User: The surface in question is a patch of helices and loops on dihydroneopterin aldolase, covered by an antibody Fv.

Target: MKPFDEPFAAIDGPRLRGRGWSVFVDELKVPARVGIHAHEHEAPQPIVIDARLEYRCEPSEQGEWIDYDGYCARIASYLAHKPHTRLLETLVADIAALSFREWPALESLTLSVHKPKIRPGTKRVGVSLDWTRGDYLRWTGAAGQI

Starting antibody: VH: QVQLQQSGADLVRPGASVKLSCTASGFSITAFLIHWVKQRPEQGLEWIGRIAPIDGDTKYAPKFQDKATLTADTSSNTAYLQLSSLTSEDTAVYYCGRNFLISSWGQGTTLTVSS VL: DIVMTQSQKLMSTSVGDRVSITCKASQIVSTLLAWYQQKPGQSPKPLIYLASKRYTGVPDRFTGSGSGTDFTLTINNVQSDDLADYFCLQNLNPPLTFGAGTKLELK

This is the structural model for those sequences.
């Protein structure tokens, strides 16, 4: 059996290799309930979100896969109604899980979050997460196991 | 051309089960959420639930938790709604739709439950 | 569950008029709201998503506005083809919920 001899109906003509399309969001500024300190529990504080969403897309399909305005609106609304989250790392994972759960076409996500304050000697400091859909599925399995 | 083609009208007896289908063309169902909506004239539109065919994840409205089962067959690009223990309250038009803010709708399937 | 209230069940109008159909959410849904048109015997037709964005092919006489809890679908220069039911949908959290609809008819 030849390695390349699959049913032709399952292997259509040229597909974009190494990727389809990506949506990127730079510096989405939103309030979020986050932090471990007592004063942070009193009110939402500004955070800055950067995201790159890589997704499966047939080149001829209409632009209904991931609308960047819809993504930003959903994230902002999610954070506005989310209960307080202690760790920034947890907040980032929760946003990532929402992204994969609600956009099945999403293949990989690079997501960064920081608070607007800048430490001396740096432009920004924050938490970054880089997940494939496989990483997301593994994460949900581990969470259900616990 | 994005299309959701639903199975034809069905007439069934009380107590039976039925499985309605929704076949996609112009896109892969693994790239979207597929929703199911019930419509009766006096009750308006009611969201039954949705499935993510890529991993089989489902979410149901509490009212339909024990009535509806959502499945999908990715090889045939088809989503299914199974309704069990049918009563006259299940007589309705059932729609499938795709995306988180339902952007495309099937043509609807009329289900009549009659003794 | 988030309740979506369309206070006007029936609205009578004339061709060329401007009509505003309202939808109120029982809690903040931000802009996660859509509007649909449905004619008898047909499936819903999408008009507006994210509160204010028109789908491709929807005439510009249809406009959506609002954010948070109060939303409006405005039809300028009503045409006879605009006779239909109009309803809103929210997706802040499951279950997704619809307004009961507003029927638009001509005098």
């Amino acid at each position: 059996m030849k390695p390349f001899d699959e049913p032709f109906a399952a292997i259509d003509g040229p597909r974009l290799r190494g990727r389809g399309w990506s949506v990127f969001v730079d510096e989405l500024k939103v309030p979020a309930r986050v932090g471990i300190h007592a004063h942070e529990h009193e009110a939402p504080q500004p955070i800055v979100i950067d995201a790159r969403l890589e997704y499966r897309c047939e080149p001829s399909e209409q632009g209904e896969w991931i609308d960047y305005d819809g993504y930003c609106a959903r994230i902002a609304s999610y954070l506005a109604h989310k209960p307080h989250t202690r760790l920034l790392e947890t907040l980032v994972a929760d946003i990532a899980a929402l992204s994969f759960r609600e956009w099945p076409a999403l293949e990989s996500l690079t997501l960064s979050v920081h608070k607007p304050k800048i430490r001396p000697g740096t432009k920004r400091v924050g938490v970054s997460l880089d997940w494939t859909r496989g990483d997301y599925l593994r994460w949900t399995g581990a969470a259900g196991q616990i | 051309q994005v299309q959701l083609q639903q199975s034809g009208a069905d007439l069934v007896r009380p107590g039976a089960s039925v499985k309605l289908s929704c076949t996609a063309s112009g896109f892969s169902i693994t790239a979207f959420l597929i929703h199911w909506v019930k419509q009766r004239p006096e009750q308006g539109l009611e969201w039954i639930g949705r499935i993510a065919p890529i991993d089989g994840d489902t979410k149901y409205a509490p009212k339909f938790q024990d009535k509806a089962t959502l499945t999908a067959d990715t090889s045939s690009n088809t989503a299914y709604l199974q309704l069990s223990s049918l009563t006259s309250e299940d007589t309705a038009v059932y729609y499938c739709g795709r995306n988180f803010l339902i952007s495309s709708w099937g043509q609807g399937t009329t289900l009549t439950v009659s003794s | 569950d988030i309740v979506m209230t369309q206070s006007q069940k029936l609205m009578s109008t004339s061709v060329g008029d401007r009509v505003s159909i309202t939808c109120k959410a029982s809690q903040i849904v931000s802009t996660l709201l859509a509007w649909y048109q449905q004619k008898p015997g047909q499936s819903p037709k999408p008009l507006i998503y994210l509160a204010s964005k028109r789908y491709t092919g929807v005439p510009d006489r249809f406009t959506g506005s609002g954010s948070g809890t109060d939303f409006t679908l405005t039809i300028n220069n009503v045409q006879s083809d605009d006779l239909a039911d109009y309803f809103c949908l929210q997706n802040l959290n499951p279950p997704l919920t619809f307004g009961a609809g507003t029927k638009l008819e001509l005098k």

How do they meet?

Reply: All structures and binding changes here are computed, not measured. H: and L: mark the heavy and light chains, each numbered sequentially, and unprefixed residues are the target's. The heavy chain covers Glu64 and the stretch from Glu102 to Ala105, while the light chain lies along the helix bearing Asp69 to His81. Each mutant is built on the running best and compared with it.

User: What does L:Y49V/L:L92F do? Framework L:Tyr49 grazes Asp67. L:Leu92, in CDR-L3, rests on Ser77 and His81, with a backbone hydrogen bond to Arg74.

Reply: Computed binding goes up, making this the running best. L:Val49 has no lasting contact, while L:Phe92 keeps leucine's contacts and adds a backbone bond to Ser77. L:Tyr55 also gains a hydrogen bond to Glu64. A flat ring may suit the helix surface, though either substitution could be responsible.

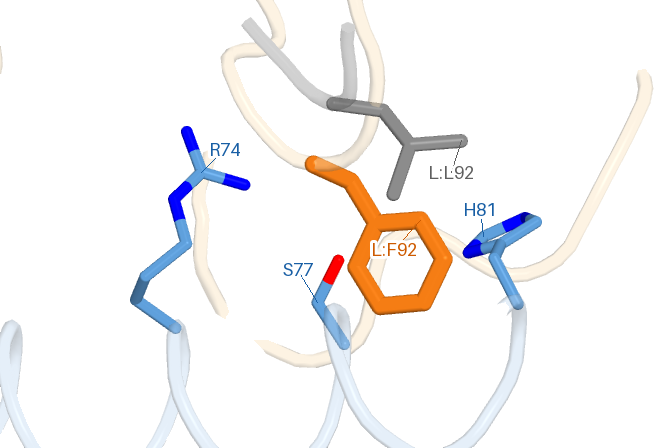
L:L92F beside Arg74, Ser77 and His81, with the old side chain gray, the new one orange and target residues blue. Only one of the repeated predictions is pictured each time, with dashes for its possible hydrogen bonds; the discussion ignores those that don't recur across predictions.

User: And H:A31D/H:D57W? H:Ala31, in CDR-H1, touches Trp65 and bonds backbone to backbone with Ala105. H:Asp57, in CDR-H2, brushes Arg101.

Reply: The predicted loss is large. The antibody binds in a different pose, with H:Asp31 making a backbone bond to Arg101 and H:Trp57 against Arg74 and Glu102. Aspartate may be unwelcome near the acidic loop around Glu64, or tryptophan too bulky.

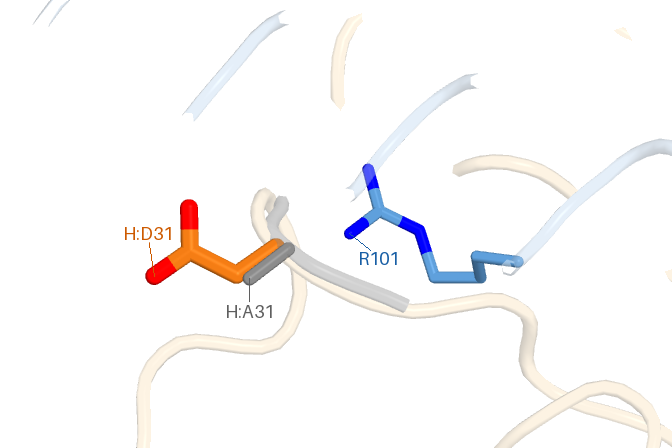
H:A31D near Arg101, with the old binder laid onto the new pose.

User: What about H:L33I/L:Y55L? H:Leu33, in CDR-H1, lies against Glu102 and Pro104, and L:Tyr55, in CDR-L2, hydrogen-bonds to Glu64.

Reply: This is predicted to be very damaging, and no reliable pose emerges. Leucine lacks tyrosine's hydroxyl, and isoleucine's earlier branch may fit poorly against Pro104.

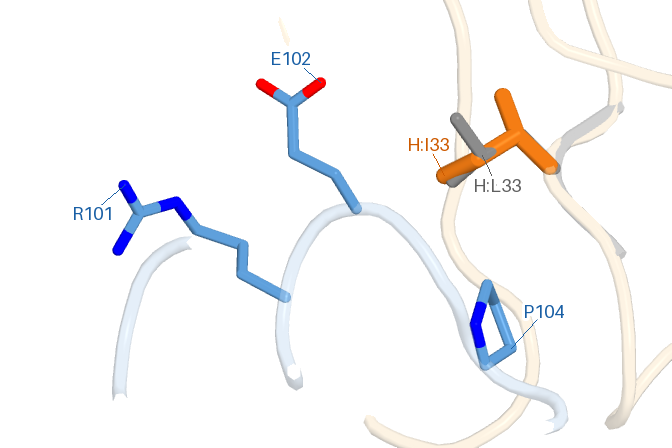
H:L33I near Arg101, Glu102 and Pro104, laid onto the earlier pose.

User: H:F32P/L:F92L? H:Phe32 contacts Glu64 and Trp65, and L:Phe92 covers Ser77 and His81.

Reply: Computed binding falls sharply, leaving the placement uncertain. The starting antibody docks with L:Leu92, so suspicion falls more on proline, which removes a ring and may distort CDR-H1.

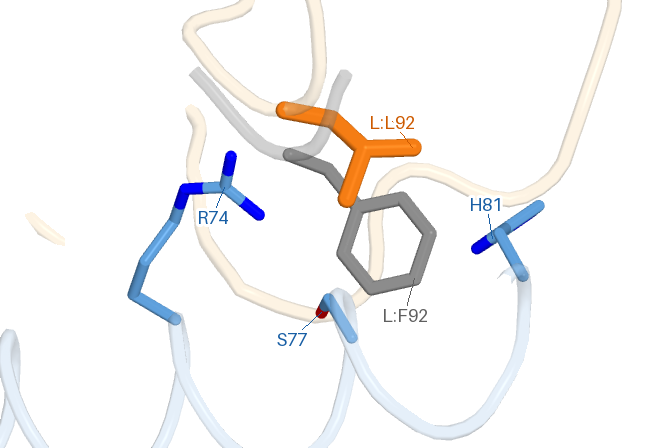
L:F92L beside Arg74, Ser77 and His81.

User: How does H:N99S/L:L50N fare? H:Asn99, in CDR-H3, hydrogen-bonds to Glu64's side chain and backbone. L:Leu50, in CDR-L2, sits over Asp69 and Gly70.

Reply: It is predicted to be very harmful, with no dependable complex. Serine may be too short for both bonds, and polar asparagine is probably a poorer cover for the surface at Gly70.

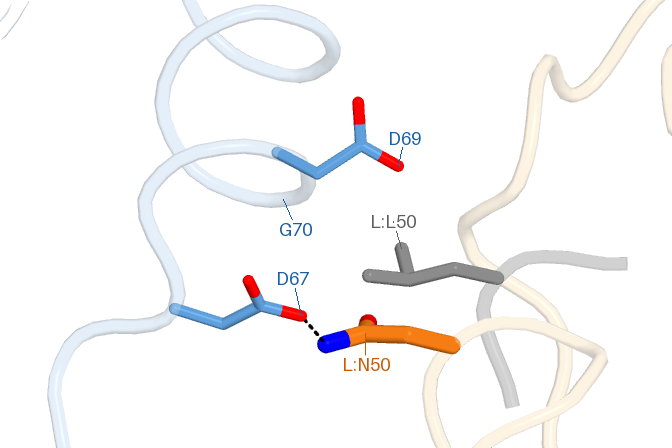
L:L50N near Asp67, Asp69 and Gly70.

User: Take H:K59L/L:F92W. H:Lys59, in CDR-H2, has no stable contact, while L:Phe92 lies on Ser77 and His81.

Reply: The pair is predicted to be helpful and becomes the running best. L:Trp92 keeps the backbone bonds, reaches Ala76 and hydrogen-bonds to His81, although H:Arg98 loses a salt bridge to Glu61. H:Leu59 stays clear of the target, so the broader ring is the likelier cause, but it is not tested alone.

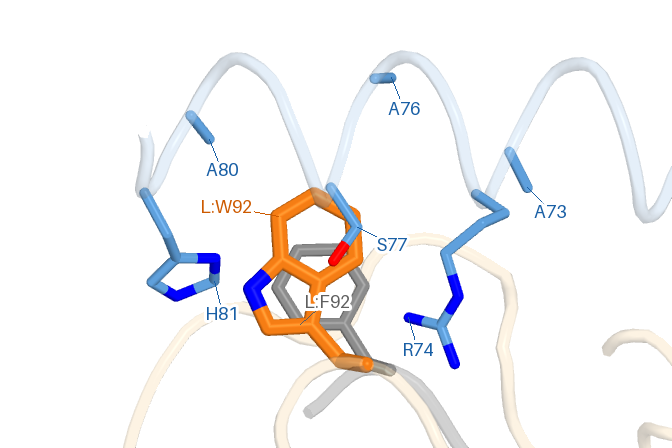
L:F92W among Ala73, Arg74, Ala76, Ser77, Ala80 and His81.

User: What of H:T30N/H:L33F? H:Thr30 hydrogen-bonds to Arg56, and H:Leu33 meets Glu102 and Pro104.

Reply: Computed binding drops steeply, and the antibody finds no convincing position. Phenylalanine may crowd the space leucine fills, or asparagine may miss the bond to Arg56.

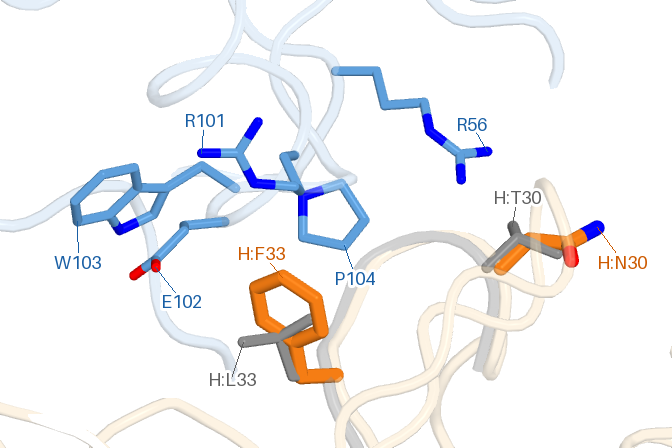
H:T30N/H:L33F near Arg56 and Arg101 to Pro104, laid onto the earlier pose.

User: And H:L33N/H:S103D? Besides that leucine's contacts, this involves the hydrogen bond from H:Ser103, in CDR-H3, to Glu64.

Reply: Another large predicted loss, again without a trustworthy pose. Aspartate would likely repel Glu64, and asparagine offers Pro104 little nonpolar surface.

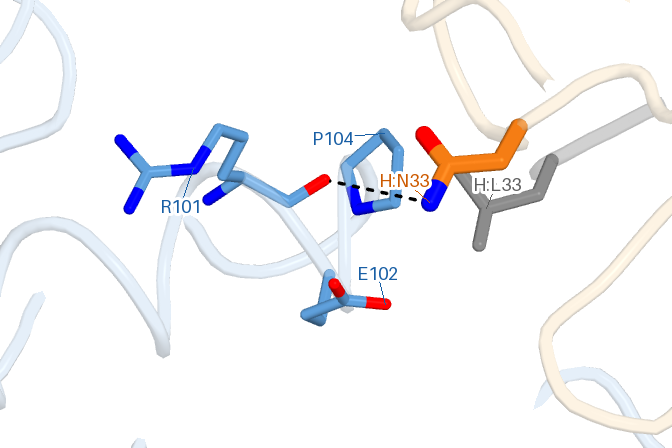
H:L33N near Arg101, Glu102 and Pro104.

User: H:D55E/L:W92I? H:Asp55, in CDR-H2, skims Arg133, Tyr136 and Leu137. L:Trp92 spans Ala76, Ser77 and His81.

Reply: The mutant is predicted to be highly damaging. H:Glu55 only grazes Tyr136, and L:Ile92 keeps the backbone bonds but loses Ala76 and His81. The pose shifts, breaking the bond to Ala105 and pulling H:Ile54 off Pro104 and Arg133. The missing ring may help unseat the antibody.

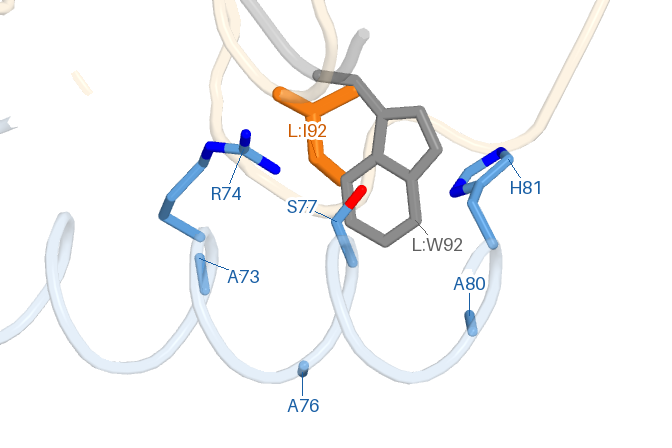
L:W92I beside the helix residues from Ala73 to His81.

User: What happens with H:F32N/H:F100L? H:Phe32 now only brushes Glu64 and Pro104, while H:Phe100, in CDR-H3, nestles against Gly70, Arg74 and Trp103.

Reply: Computed binding goes down, despite a new salt bridge from H:Arg50 to Glu102. H:Asn32 makes only light contact, and H:Leu100 loses Trp103 and scarcely reaches Gly70 and Arg74. Leucine probably underfills that hollow.

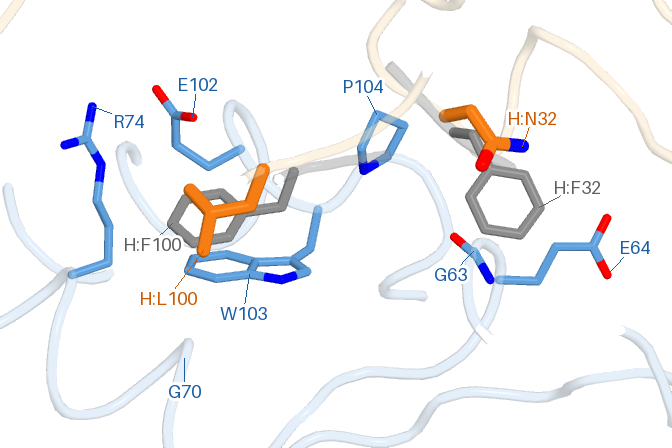
H:F32N/H:F100L with Gly63, Glu64, Gly70, Arg74 and Glu102 to Pro104.

User: And H:A31V alone, where alanine makes the backbone bond to Ala105?

Reply: It is predicted to be harmless but no improvement, so alanine stays. H:Val31 keeps the bond and touches Trp65 and Ala105. There seems to be room here, but a little extra nonpolar contact earns nothing.

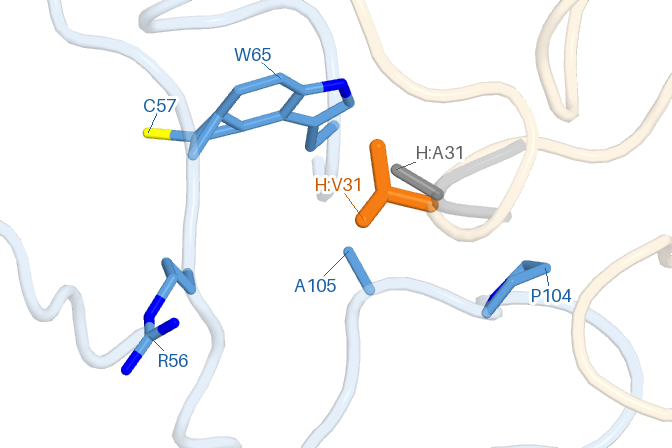
H:A31V near Arg56, Cys57, Trp65, Pro104 and Ala105.

User: How about H:D55L? The aspartate lightly touches Arg133, Tyr136 and Leu137.

Reply: That is predicted to be harmful. H:Leu55 settles against Leu137, but H:Ile54 loses Pro104. The short aspartate may help hold CDR-H2 in shape, which would also fit the result with glutamate.

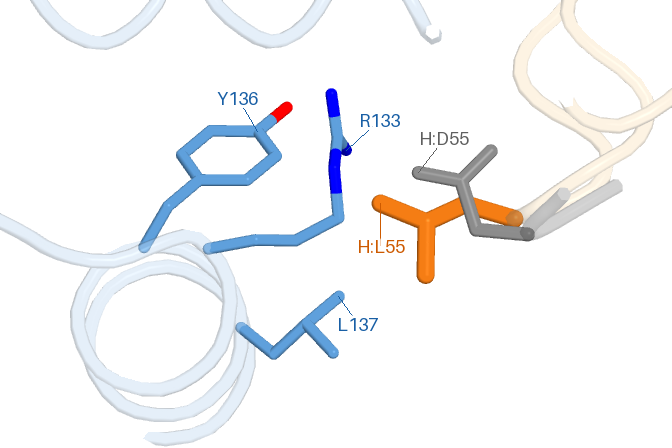
H:D55L beside Arg133, Tyr136 and Leu137.

User: H:F100L/L:L32R? H:Phe100 sits among Gly70, Arg74 and Trp103, and L:Leu32, in CDR-L1, against Ala73 and Arg74.

Reply: Computed binding plunges, and the pose is unresolved. The earlier mutant with H:Leu100 loses less, so L:Arg32 probably adds harm by bringing positive charge next to Arg74.

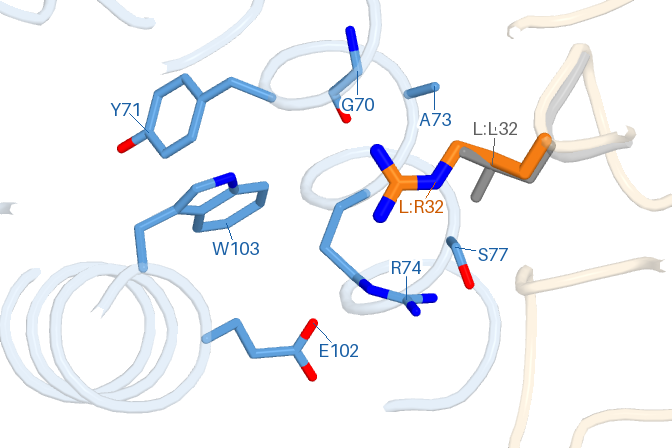
L:L32R near Gly70, Ala73, Arg74 and Trp103, laid onto the earlier pose.

User: What about H:A52W/H:F100M? H:Ala52, in CDR-H2, just reaches Arg101 and Pro104, and H:Phe100 fills the hollow by Trp103.

Reply: A heavy loss is predicted, with no credible docking. Tryptophan may not fit where alanine sits, and flexible methionine lacks a flat face for Arg74 and Trp103.

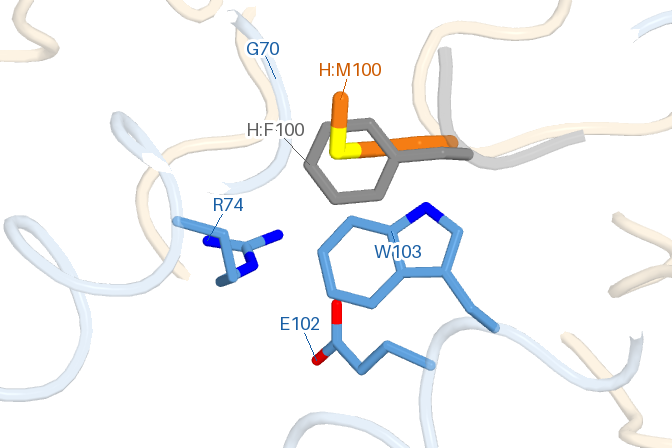
H:F100M near Gly70, Arg74, Glu102 and Trp103, laid onto the earlier pose.

User: And H:F32Y/L:W92L? H:Phe32 grazes Glu64 and Pro104, while L:Trp92 covers the helix and bonds to Arg74, Ser77 and His81.

Reply: This is predicted to be severely damaging. H:Tyr32 gains a hydrogen bond to Glu64, but L:Leu92 merely touches Ala73 and Ser77, with no hydrogen bonds. The pose slides, costing the bond to Ala105 and the hold of H:Leu33 and H:Ile54 on Pro104. Losing the ring again looks costly, though tyrosine could also drive the shift.

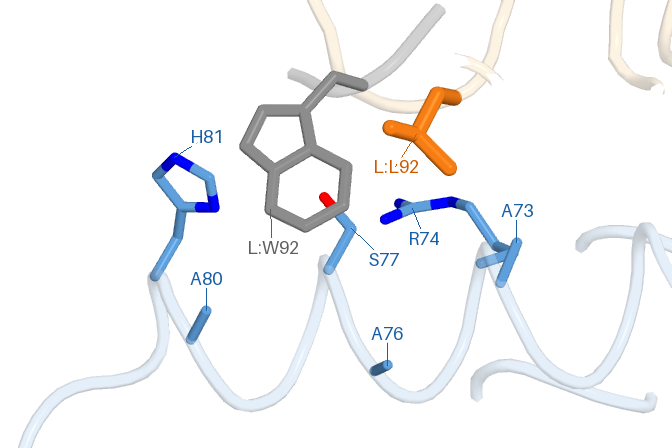
L:W92L beside the helix residues from Ala73 to His81.

User: What does H:A31R do? The alanine's only steady contact is its backbone bond to Ala105.

Reply: It is predicted to be advantageous and becomes the running best. H:Arg31 keeps that bond, lies along Glu58, forms a salt bridge with Glu61 and hydrogen-bonds to the backbone of Arg56. A long, positive side chain apparently suits this acidic loop, consistent with valine's lack of effect and the loss in the aspartate mutant.

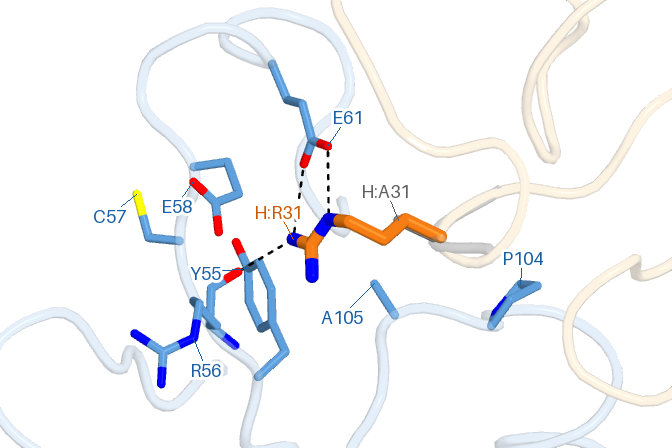
H:A31R near Arg56, Glu58, Glu61, Pro104 and Ala105.

User: Which design is best overall?

Reply: That one, carrying H:A31R/H:K59L/L:Y49V/L:L92W. Its predicted binding is far better than the starting antibody's, and its interface is modelled with confidence.

Final antibody: VH: QVQLQQSGADLVRPGASVKLSCTASGFSITRFLIHWVKQRPEQGLEWIGRIAPIDGDTLYAPKFQDKATLTADTSSNTAYLQLSSLTSEDTAVYYCGRNFLISSWGQGTTLTVSS VL: DIVMTQSQKLMSTSVGDRVSITCKASQIVSTLLAWYQQKPGQSPKPLIVLASKRYTGVPDRFTGSGSGTDFTLTINNVQSDDLADYFCLQNWNPPLTFGAGTKLELK

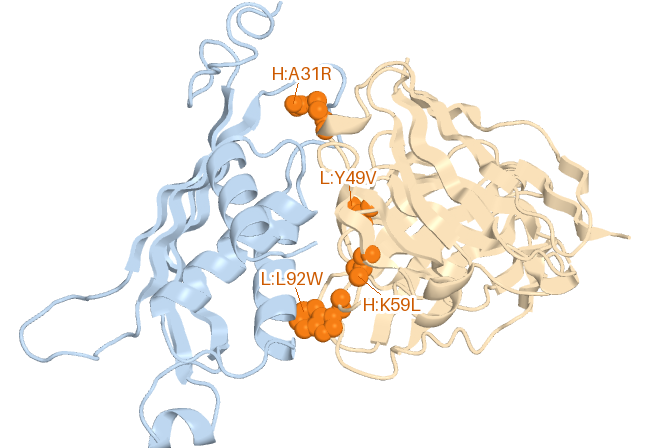
The final complex, with the target pale blue, the binder pale orange and side chains that differ from the start as orange spheres.

User: So what does this target want from a binder?

Reply: The predictions favor positive charges and hydrogen-bond donors facing its acidic residues: H:Arg31 at Glu61, L:Lys53 at Asp67 and Asp69, and H:Arg98, H:Asn99, H:Ser103 and L:Tyr55 around Glu64. They favor aromatic rings at L:92, over Ser77 and His81, and at H:100, against Arg74 and Trp103. Leucines at H:33, L:32 and L:50 supply close nonpolar contact, with H:Ile54 on Pro104.

They disfavor negative charge near the acidic loop, positive charge beside Arg74, aliphatic replacements for those rings, bulk at H:52, and replacing H:Leu33 or H:Asp55. Only the effects of H:A31R, H:A31V and H:D55L are isolated, so the remaining preferences are inferred from paired substitutions and modelled contacts.